The target was a GAF domain-containing protein from Bacillaceae.

Target sequence: MSIETDVASLGAIAKVIRNRDLNQTFTEVARTLQEKVPYIDWVGIYLNQGNATELVAASDQANQLEWEANAELRIPIEDPAQQQELGKIVVKSREPLCFDVTDVSTLKILADELSQRLSLH

Starting minibinder sequence: SLRRKAKRLIALANELLAMMDEYVKLRNAGDPKAEKALAELRKKLDDMKKLIAEVNVLIAKGEEPLSYDEDQLVMWAKLLYEIFGRRASR

The predicted pose of the binder on its target:
């Protein structure tokens, strides 16, 4: 199960490195995770904007908070230099208990790459 | 040269990514070819380990700089090796 997340995340990271359009990058990350990982049903990427959190990309824009998820990961996108949360990657599944610690660690690596891209601007 | 070996490392990482994707599809389908695909992956991971060592030696010598993009992709390739190495060692 976690191997699919590894493949999807590594592919997404390569796209993050090569893509100059940040919004397109977030969209491609969200869609890649949902398309490549069979137990992932929805992916959303949120960025903090002052006191509010904004959904900036999703695998399905039409149904972002109404999913009946039985498993969910919320992976912070953190700036380690300033110890500040910039946003989060949210991953939802209808399969209960489908996520394990390797899914969390791999998605955190992806989140860290997104953070680095955000810091370069 | 460092740049030539770095490009080779990045190409190998892209090849491994595609090979892992294939392995996962075969494994999930119960296809007996998955066993051979995993063996090929392990062999390529050994090749990648050696190439990473060569690249690290050249970086330590400081003879020629990589571009920013090349440096980021080399780090990505090393990350891929670490992640896939954990999976394939089982």

All structures and outcomes described here were predicted by computation, and none was tested in an experiment.

The first trial made the mutation V24R in helix 1 of the binder, where valine rested against the target's I3 and E4. Relative to the starting design, predicted affinity was lowered. The variant could not be placed reliably on the target, perhaps because a long, charged arginine did not fit the space that valine had occupied. V24 stayed.

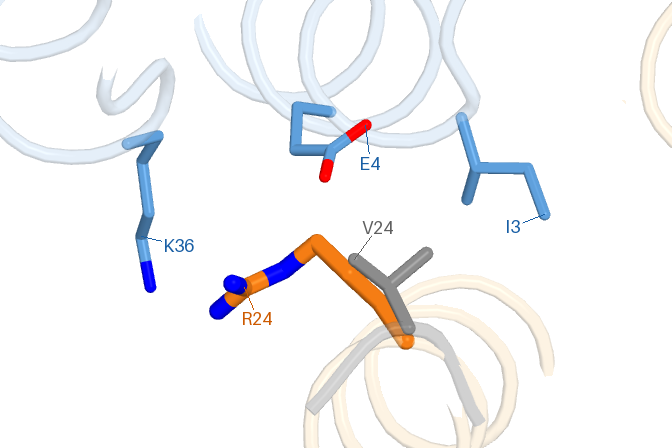
V24R is shown with the old side chain in gray, the new one in orange, and target residues I3, E4 and K36 in blue. These views use one predicted model apiece and draw its polar contacts as dashes; only those that persist from model to model count as bonds in the text.

Next came D69K+R87H in helix 3. D69 had no stable partner, while R87 touched the target's S2 and I3, hydrogen-bonding to S2 and forming a salt bridge with D6. All told, this variant was predicted to bind more strongly, and it became the best design so far. H87 lay against the target's M1 and I3 and hydrogen-bonded to D6, while K69 grazed I17 and R18. Elsewhere, binder Y23 reached target I3 and binder L73 reached target R18, although binder D21 lost contact with target V7. Broader packing may have helped, but neither mutation was tested alone.

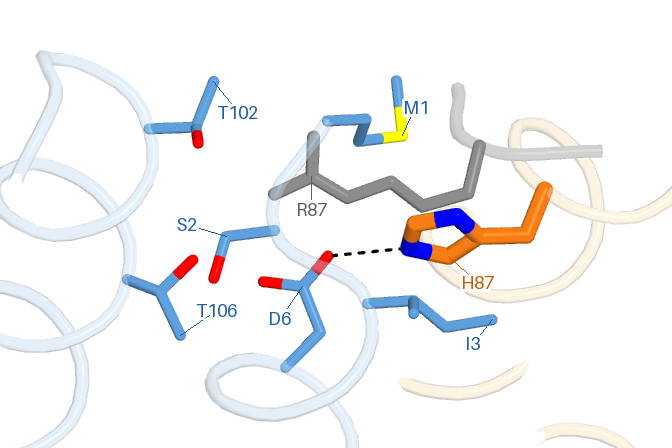
R87H is shown with target residues including M1, S2, I3 and D6.

F84Y added a hydroxyl to a helix 3 ring that sat against the target's V7 and L10. Predicted affinity was severely compromised. No dependable bound structure emerged, suggesting that this hydrophobic patch had no room, or no hydrogen-bond partner, for the added group.

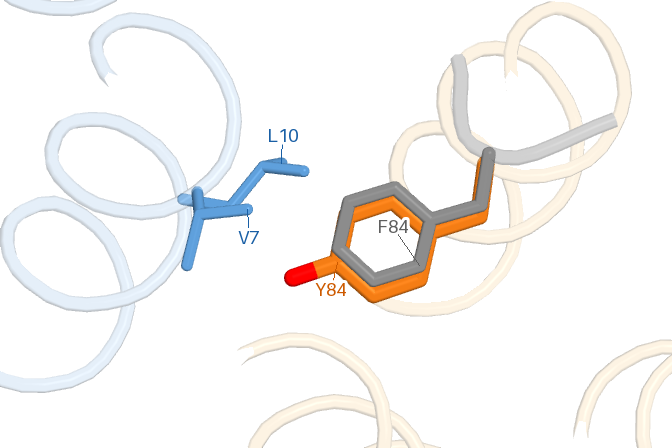
F84Y is shown beside target V7 and L10.

F84K replaced the same ring, the partner of target V7 and L10, with lysine. The prediction classed this mutant as strongly affinity-reducing. Its position on the target was again uncertain. Burying a charge among nonpolar side chains is costly, and both substitutions pointed to a need for a wholly nonpolar residue here. F84 was retained.

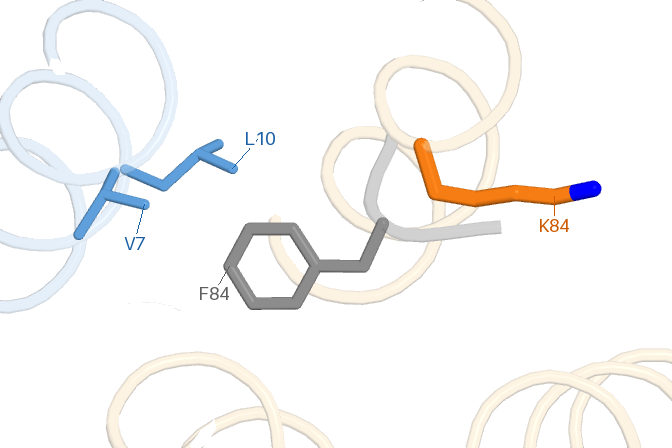
F84K is shown beside target V7 and L10.

L73M changed a helix 3 leucine that leaned on the target's I17 and R18. Binding after this mutation was, by prediction, essentially unchanged. Methionine kept both contacts, probably because it is similarly sized, nonpolar and flexible. The best design so far kept its leucine.

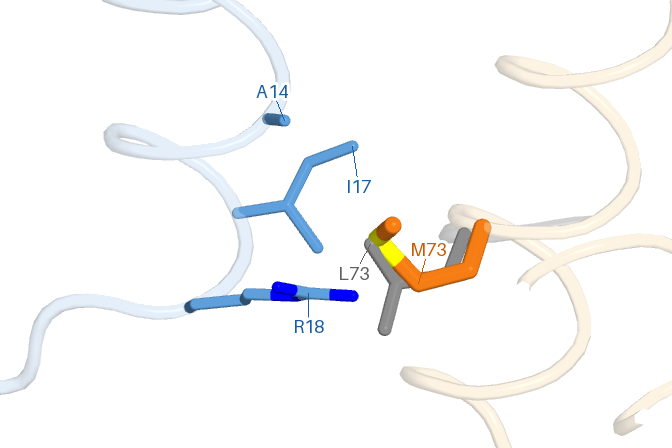
L73M appears with target A14, I17 and R18.

L73I exchanged that leucine, still against target I17 and R18, for its isomer. The variant's modelled grip on the target loosened. Isoleucine held on to I17 but lost R18. Because it branches closer to the backbone, it may have lacked the reach that leucine and methionine shared.

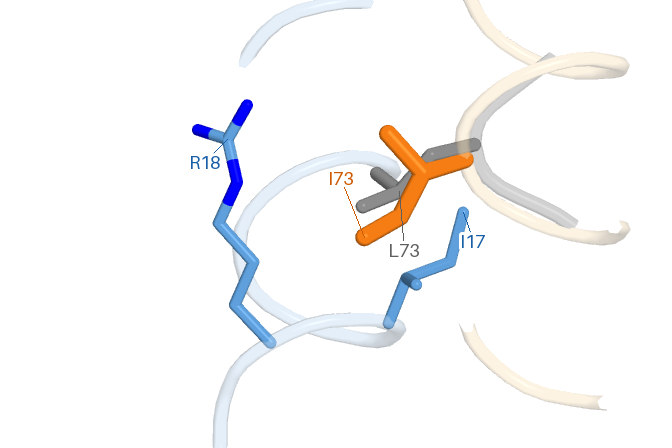
L73I appears with target I17 and R18.

L73P put proline in place of the same leucine beside target I17 and R18. Relative to the best design so far, computed affinity was lowered. Proline made no lasting contact with the target. Its ring is short and it cannot donate a backbone hydrogen bond, so it may have disturbed the helix as well. L73 remained.

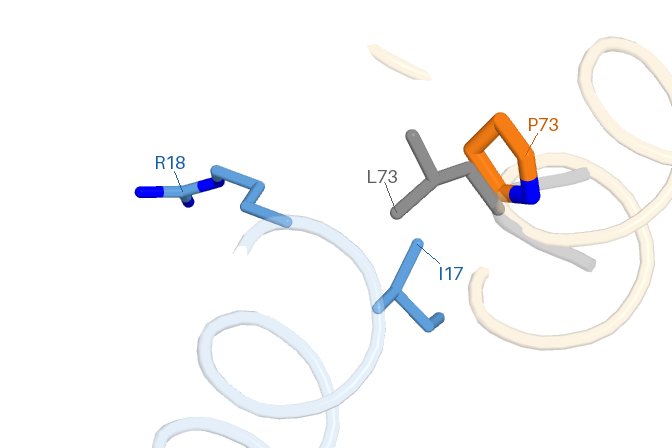
L73P appears with target I17 and R18.

K69D+L80V altered two helix 3 residues: a lysine that brushed target I17 and R18, and a leucine that rested on target L10. Overall, the variant was predicted to bind more weakly, and it was set aside. D69 only skimmed I17, V80 still met L10, and binder L17 gained a contact with L10 too. An acid near the target's R18 was evidently no guarantee of a salt bridge. Valine's poorer suitability for helices might have mattered, but the two mutations' effects could not be separated.

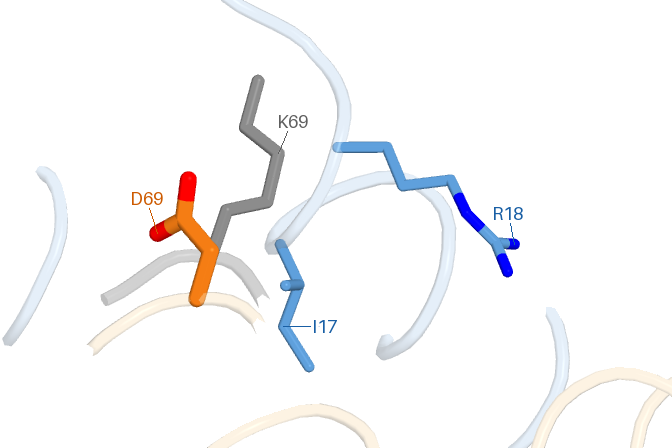
K69D is drawn near target I17 and R18.

H87Y replaced the histidine that touched target M1 and I3 and hydrogen-bonded to D6. Predicted affinity was effectively unaltered. Tyrosine gave up M1 but lay against I3 and D6, hydrogen-bonding to D6 and the I3 backbone. Binder N14 also gained a hydrogen bond to target R18, and binder L17 met target G11. These extra contacts brought no clear benefit, and either ring seemed adequate. H87 stayed.

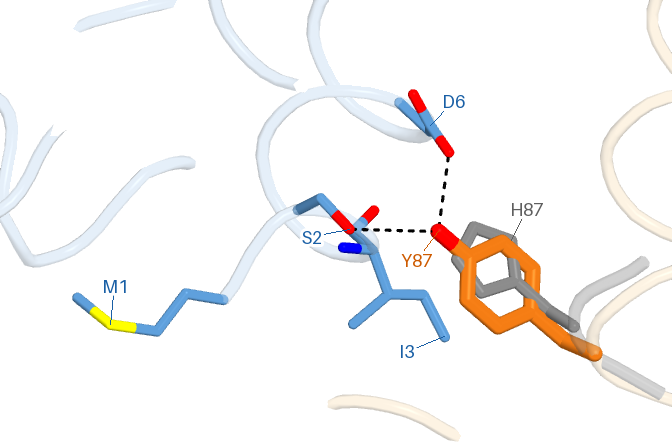
H87Y is drawn with target M1, S2, I3 and D6.

V24F+H87W enlarged two side chains near the target's N-terminus, where valine contacted I3 and E4 and histidine contacted M1, I3 and D6. The double mutant was classed as sharply affinity-reducing in the prediction. It yielded no trustworthy binding arrangement. Crowding at binder position 24 would agree with V24R, although the bulky tryptophan could also have been responsible. Neither mutation was kept.

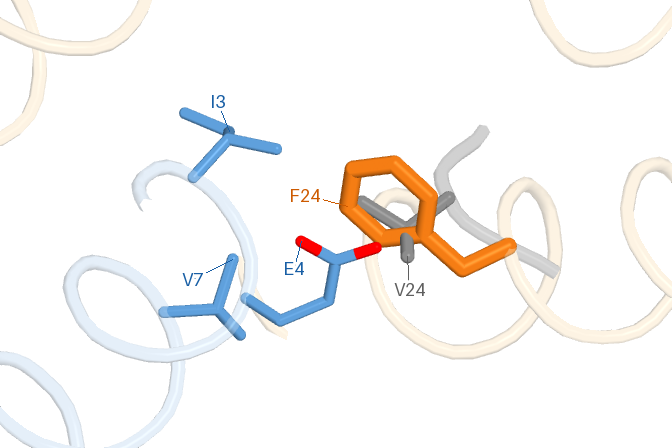
V24F is shown with target I3, E4 and V7.

L17K+L80P replaced a helix 1 leucine touching target V7 and a helix 3 leucine touching target L10. Binding after these mutations was predicted to be greatly reduced, and the pair was dropped. The complex could not be modelled with confidence. A charge in the hydrophobic interface and a proline within a helix were both plausible causes.

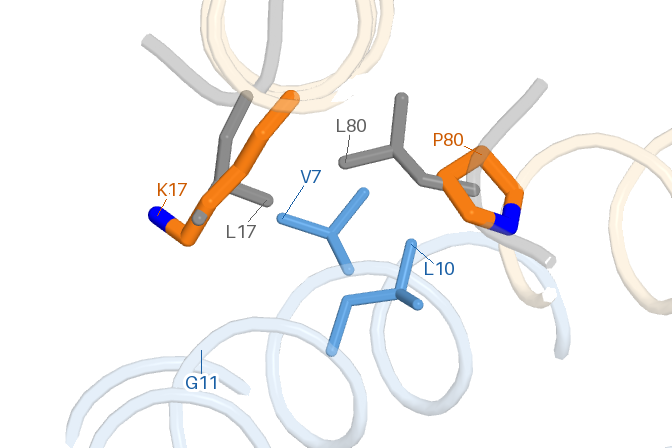
L17K+L80P is shown with target V7, L10 and G11.

N14D turned a helix 1 amide, in only glancing contact with target R18, into an acid. The variant's predicted grip on the target tightened. D14 formed a salt bridge with R18, and no other contact changed, so charge pairing was the likely reason: aspartate offered nearly the same shape as asparagine with a complementary charge. N14D joined the best design so far.

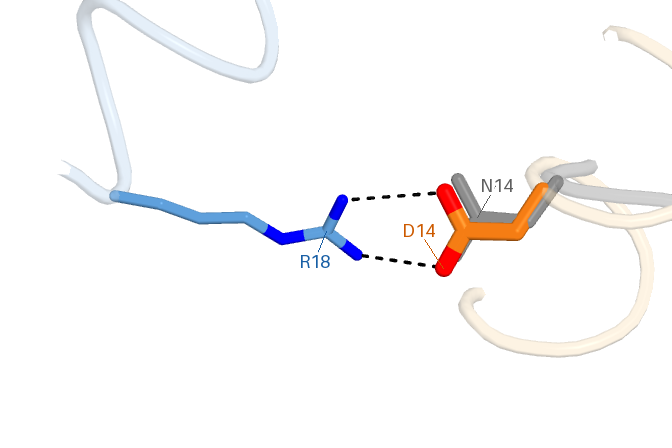
N14D is drawn beside target R18.

In L17M+Y68D, the helix 1 leucine had contacted target V7 and the helix 3 tyrosine had contacted target L120. Relative to the best design so far, expected affinity was neither clearly raised nor lowered. M17 settled on target L10 instead, D68 found no consistent partner, and binder V24 lost its contact with target E4. The contacts did not explain why these losses cost so little. Neither mutation was carried forward.

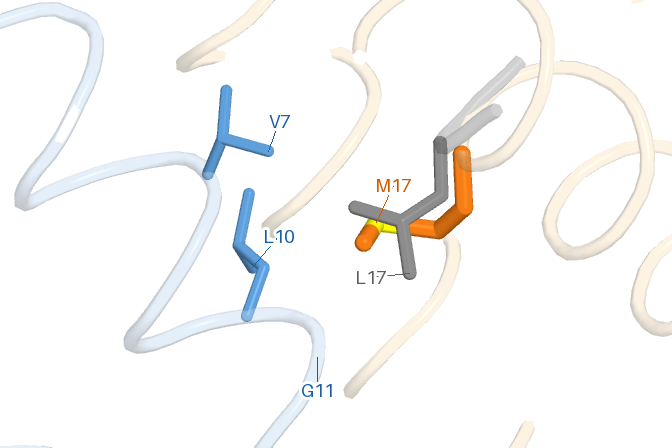
L17M appears with target V7, L10 and G11.

Q72R lengthened a helix 3 side chain that lay against target I17. All told, this variant bound more strongly in the prediction and became the best design so far. Arginine preserved the I17 contact and added a salt bridge with target E113, while binder Y68 gained a hydrogen bond to target Q116. Arginine probably suited this spot because its hydrocarbon stem could cover a nonpolar residue while its charged tip reached an acid.

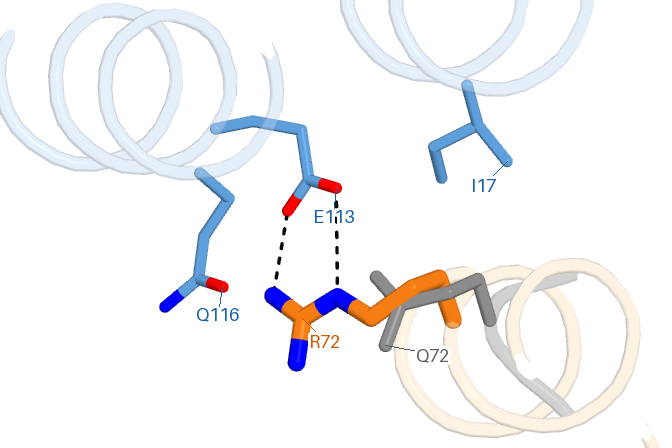
Q72R appears with target I17, E113 and Q116.

L80S put a small polar residue in place of the helix 3 leucine on target L10. Computed affinity was about unaltered. Serine scarcely reached L10, but binder L17 gained contacts with target V7 and L10, while binder M20 lost V7. Neighboring packing may have compensated for the smaller side chain, which suggested that leucine's bulk was not essential here. With no gain, L80 was kept.

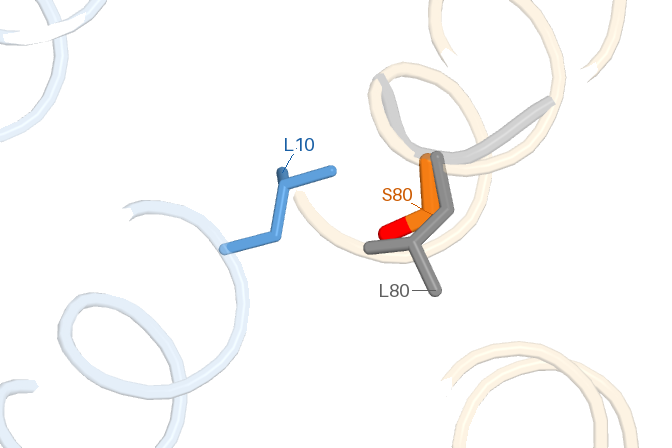
L80S is drawn beside target L10.

M20Y+D21Y changed adjacent helix 1 residues: methionine touched target I3 and V7, and aspartate formed a salt bridge with target K36. The prediction classed this pair as affinity-reducing. Y20 kept methionine's partners, while Y21 lay against V7 and K36 without the salt bridge. Binder W76 gained packing against target L10, but binder L17 lost target G11, and binder Y23 and V24 both lost target I3. The missing charge pair, crowding by two rings, or both may have been responsible. The pair was discarded.

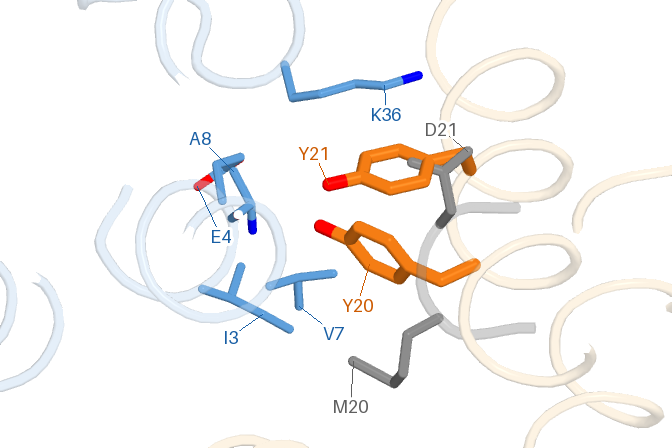
M20Y+D21Y is shown with target I3, E4, V7, A8 and K36.

L41I changed a leucine in helix 2 that had no sustained contact with the target. Predicted binding after this mutation was essentially unchanged. Isoleucine likewise stayed off the target, although binder M20 lost its contact with target V7. A conservative exchange away from the interface probably had little to act on, and L41 remained.

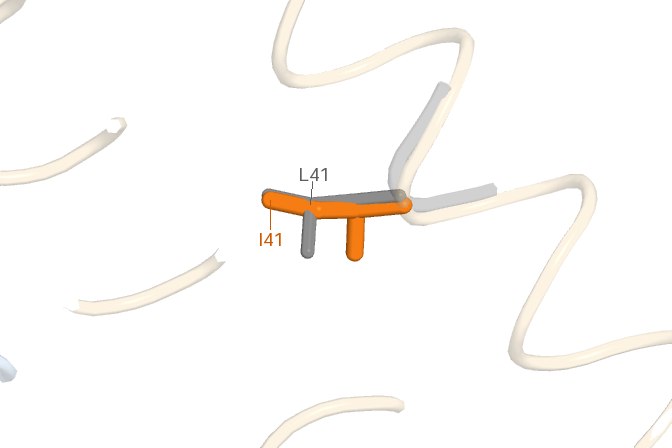
L41I is shown with no target residue close enough to be drawn.

The best design overall carried N14D+D69K+Q72R+R87H. It ranked far above the start in predicted binding, and its interface was modelled with confidence.

Final sequence: SLRRKAKRLIALADELLAMMDEYVKLRNAGDPKAEKALAELRKKLDDMKKLIAEVNVLIAKGEEPLSYKEDRLVMWAKLLYEIFGRHASR

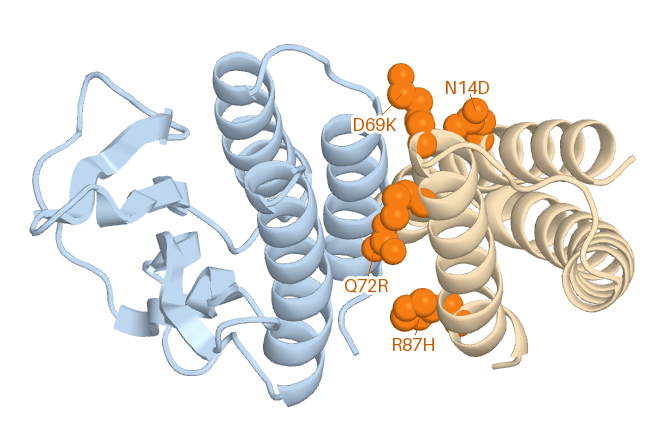
The whole final complex is shown with the target in pale blue, the binder in pale orange, and side chains that differ from the start as orange spheres.

For this target, the predictions favored a binder whose helices 1 and 3 covered the nonpolar strip formed by target I3, V7, L10, I13, A14 and I17. On the binder, that meant a compact valine at 24, a nonpolar phenylalanine at 84, and leucine or methionine at 73, with M20, W76 and I83 also packing against the strip. Around it, the favored design matched charges: binder D14 with target R18, binder R72 with target E113, binder D21 with target K36, and binder R27 with target E4. Histidine or tyrosine at binder position 87 supplied a ring that could both pack and hydrogen-bond to target D6, while K69 arrived together with H87 and had no separately established benefit. Position 80 tolerated serine.

The predictions argued against polar or charged groups at 84, arginine at 24, and isoleucine or proline at 73. Less certainly, because they were tried only in pairs, they also argued against large rings at 20, 21 and 24, tryptophan at 87, lysine at 17, a return to aspartate at 69, and valine or proline at 80.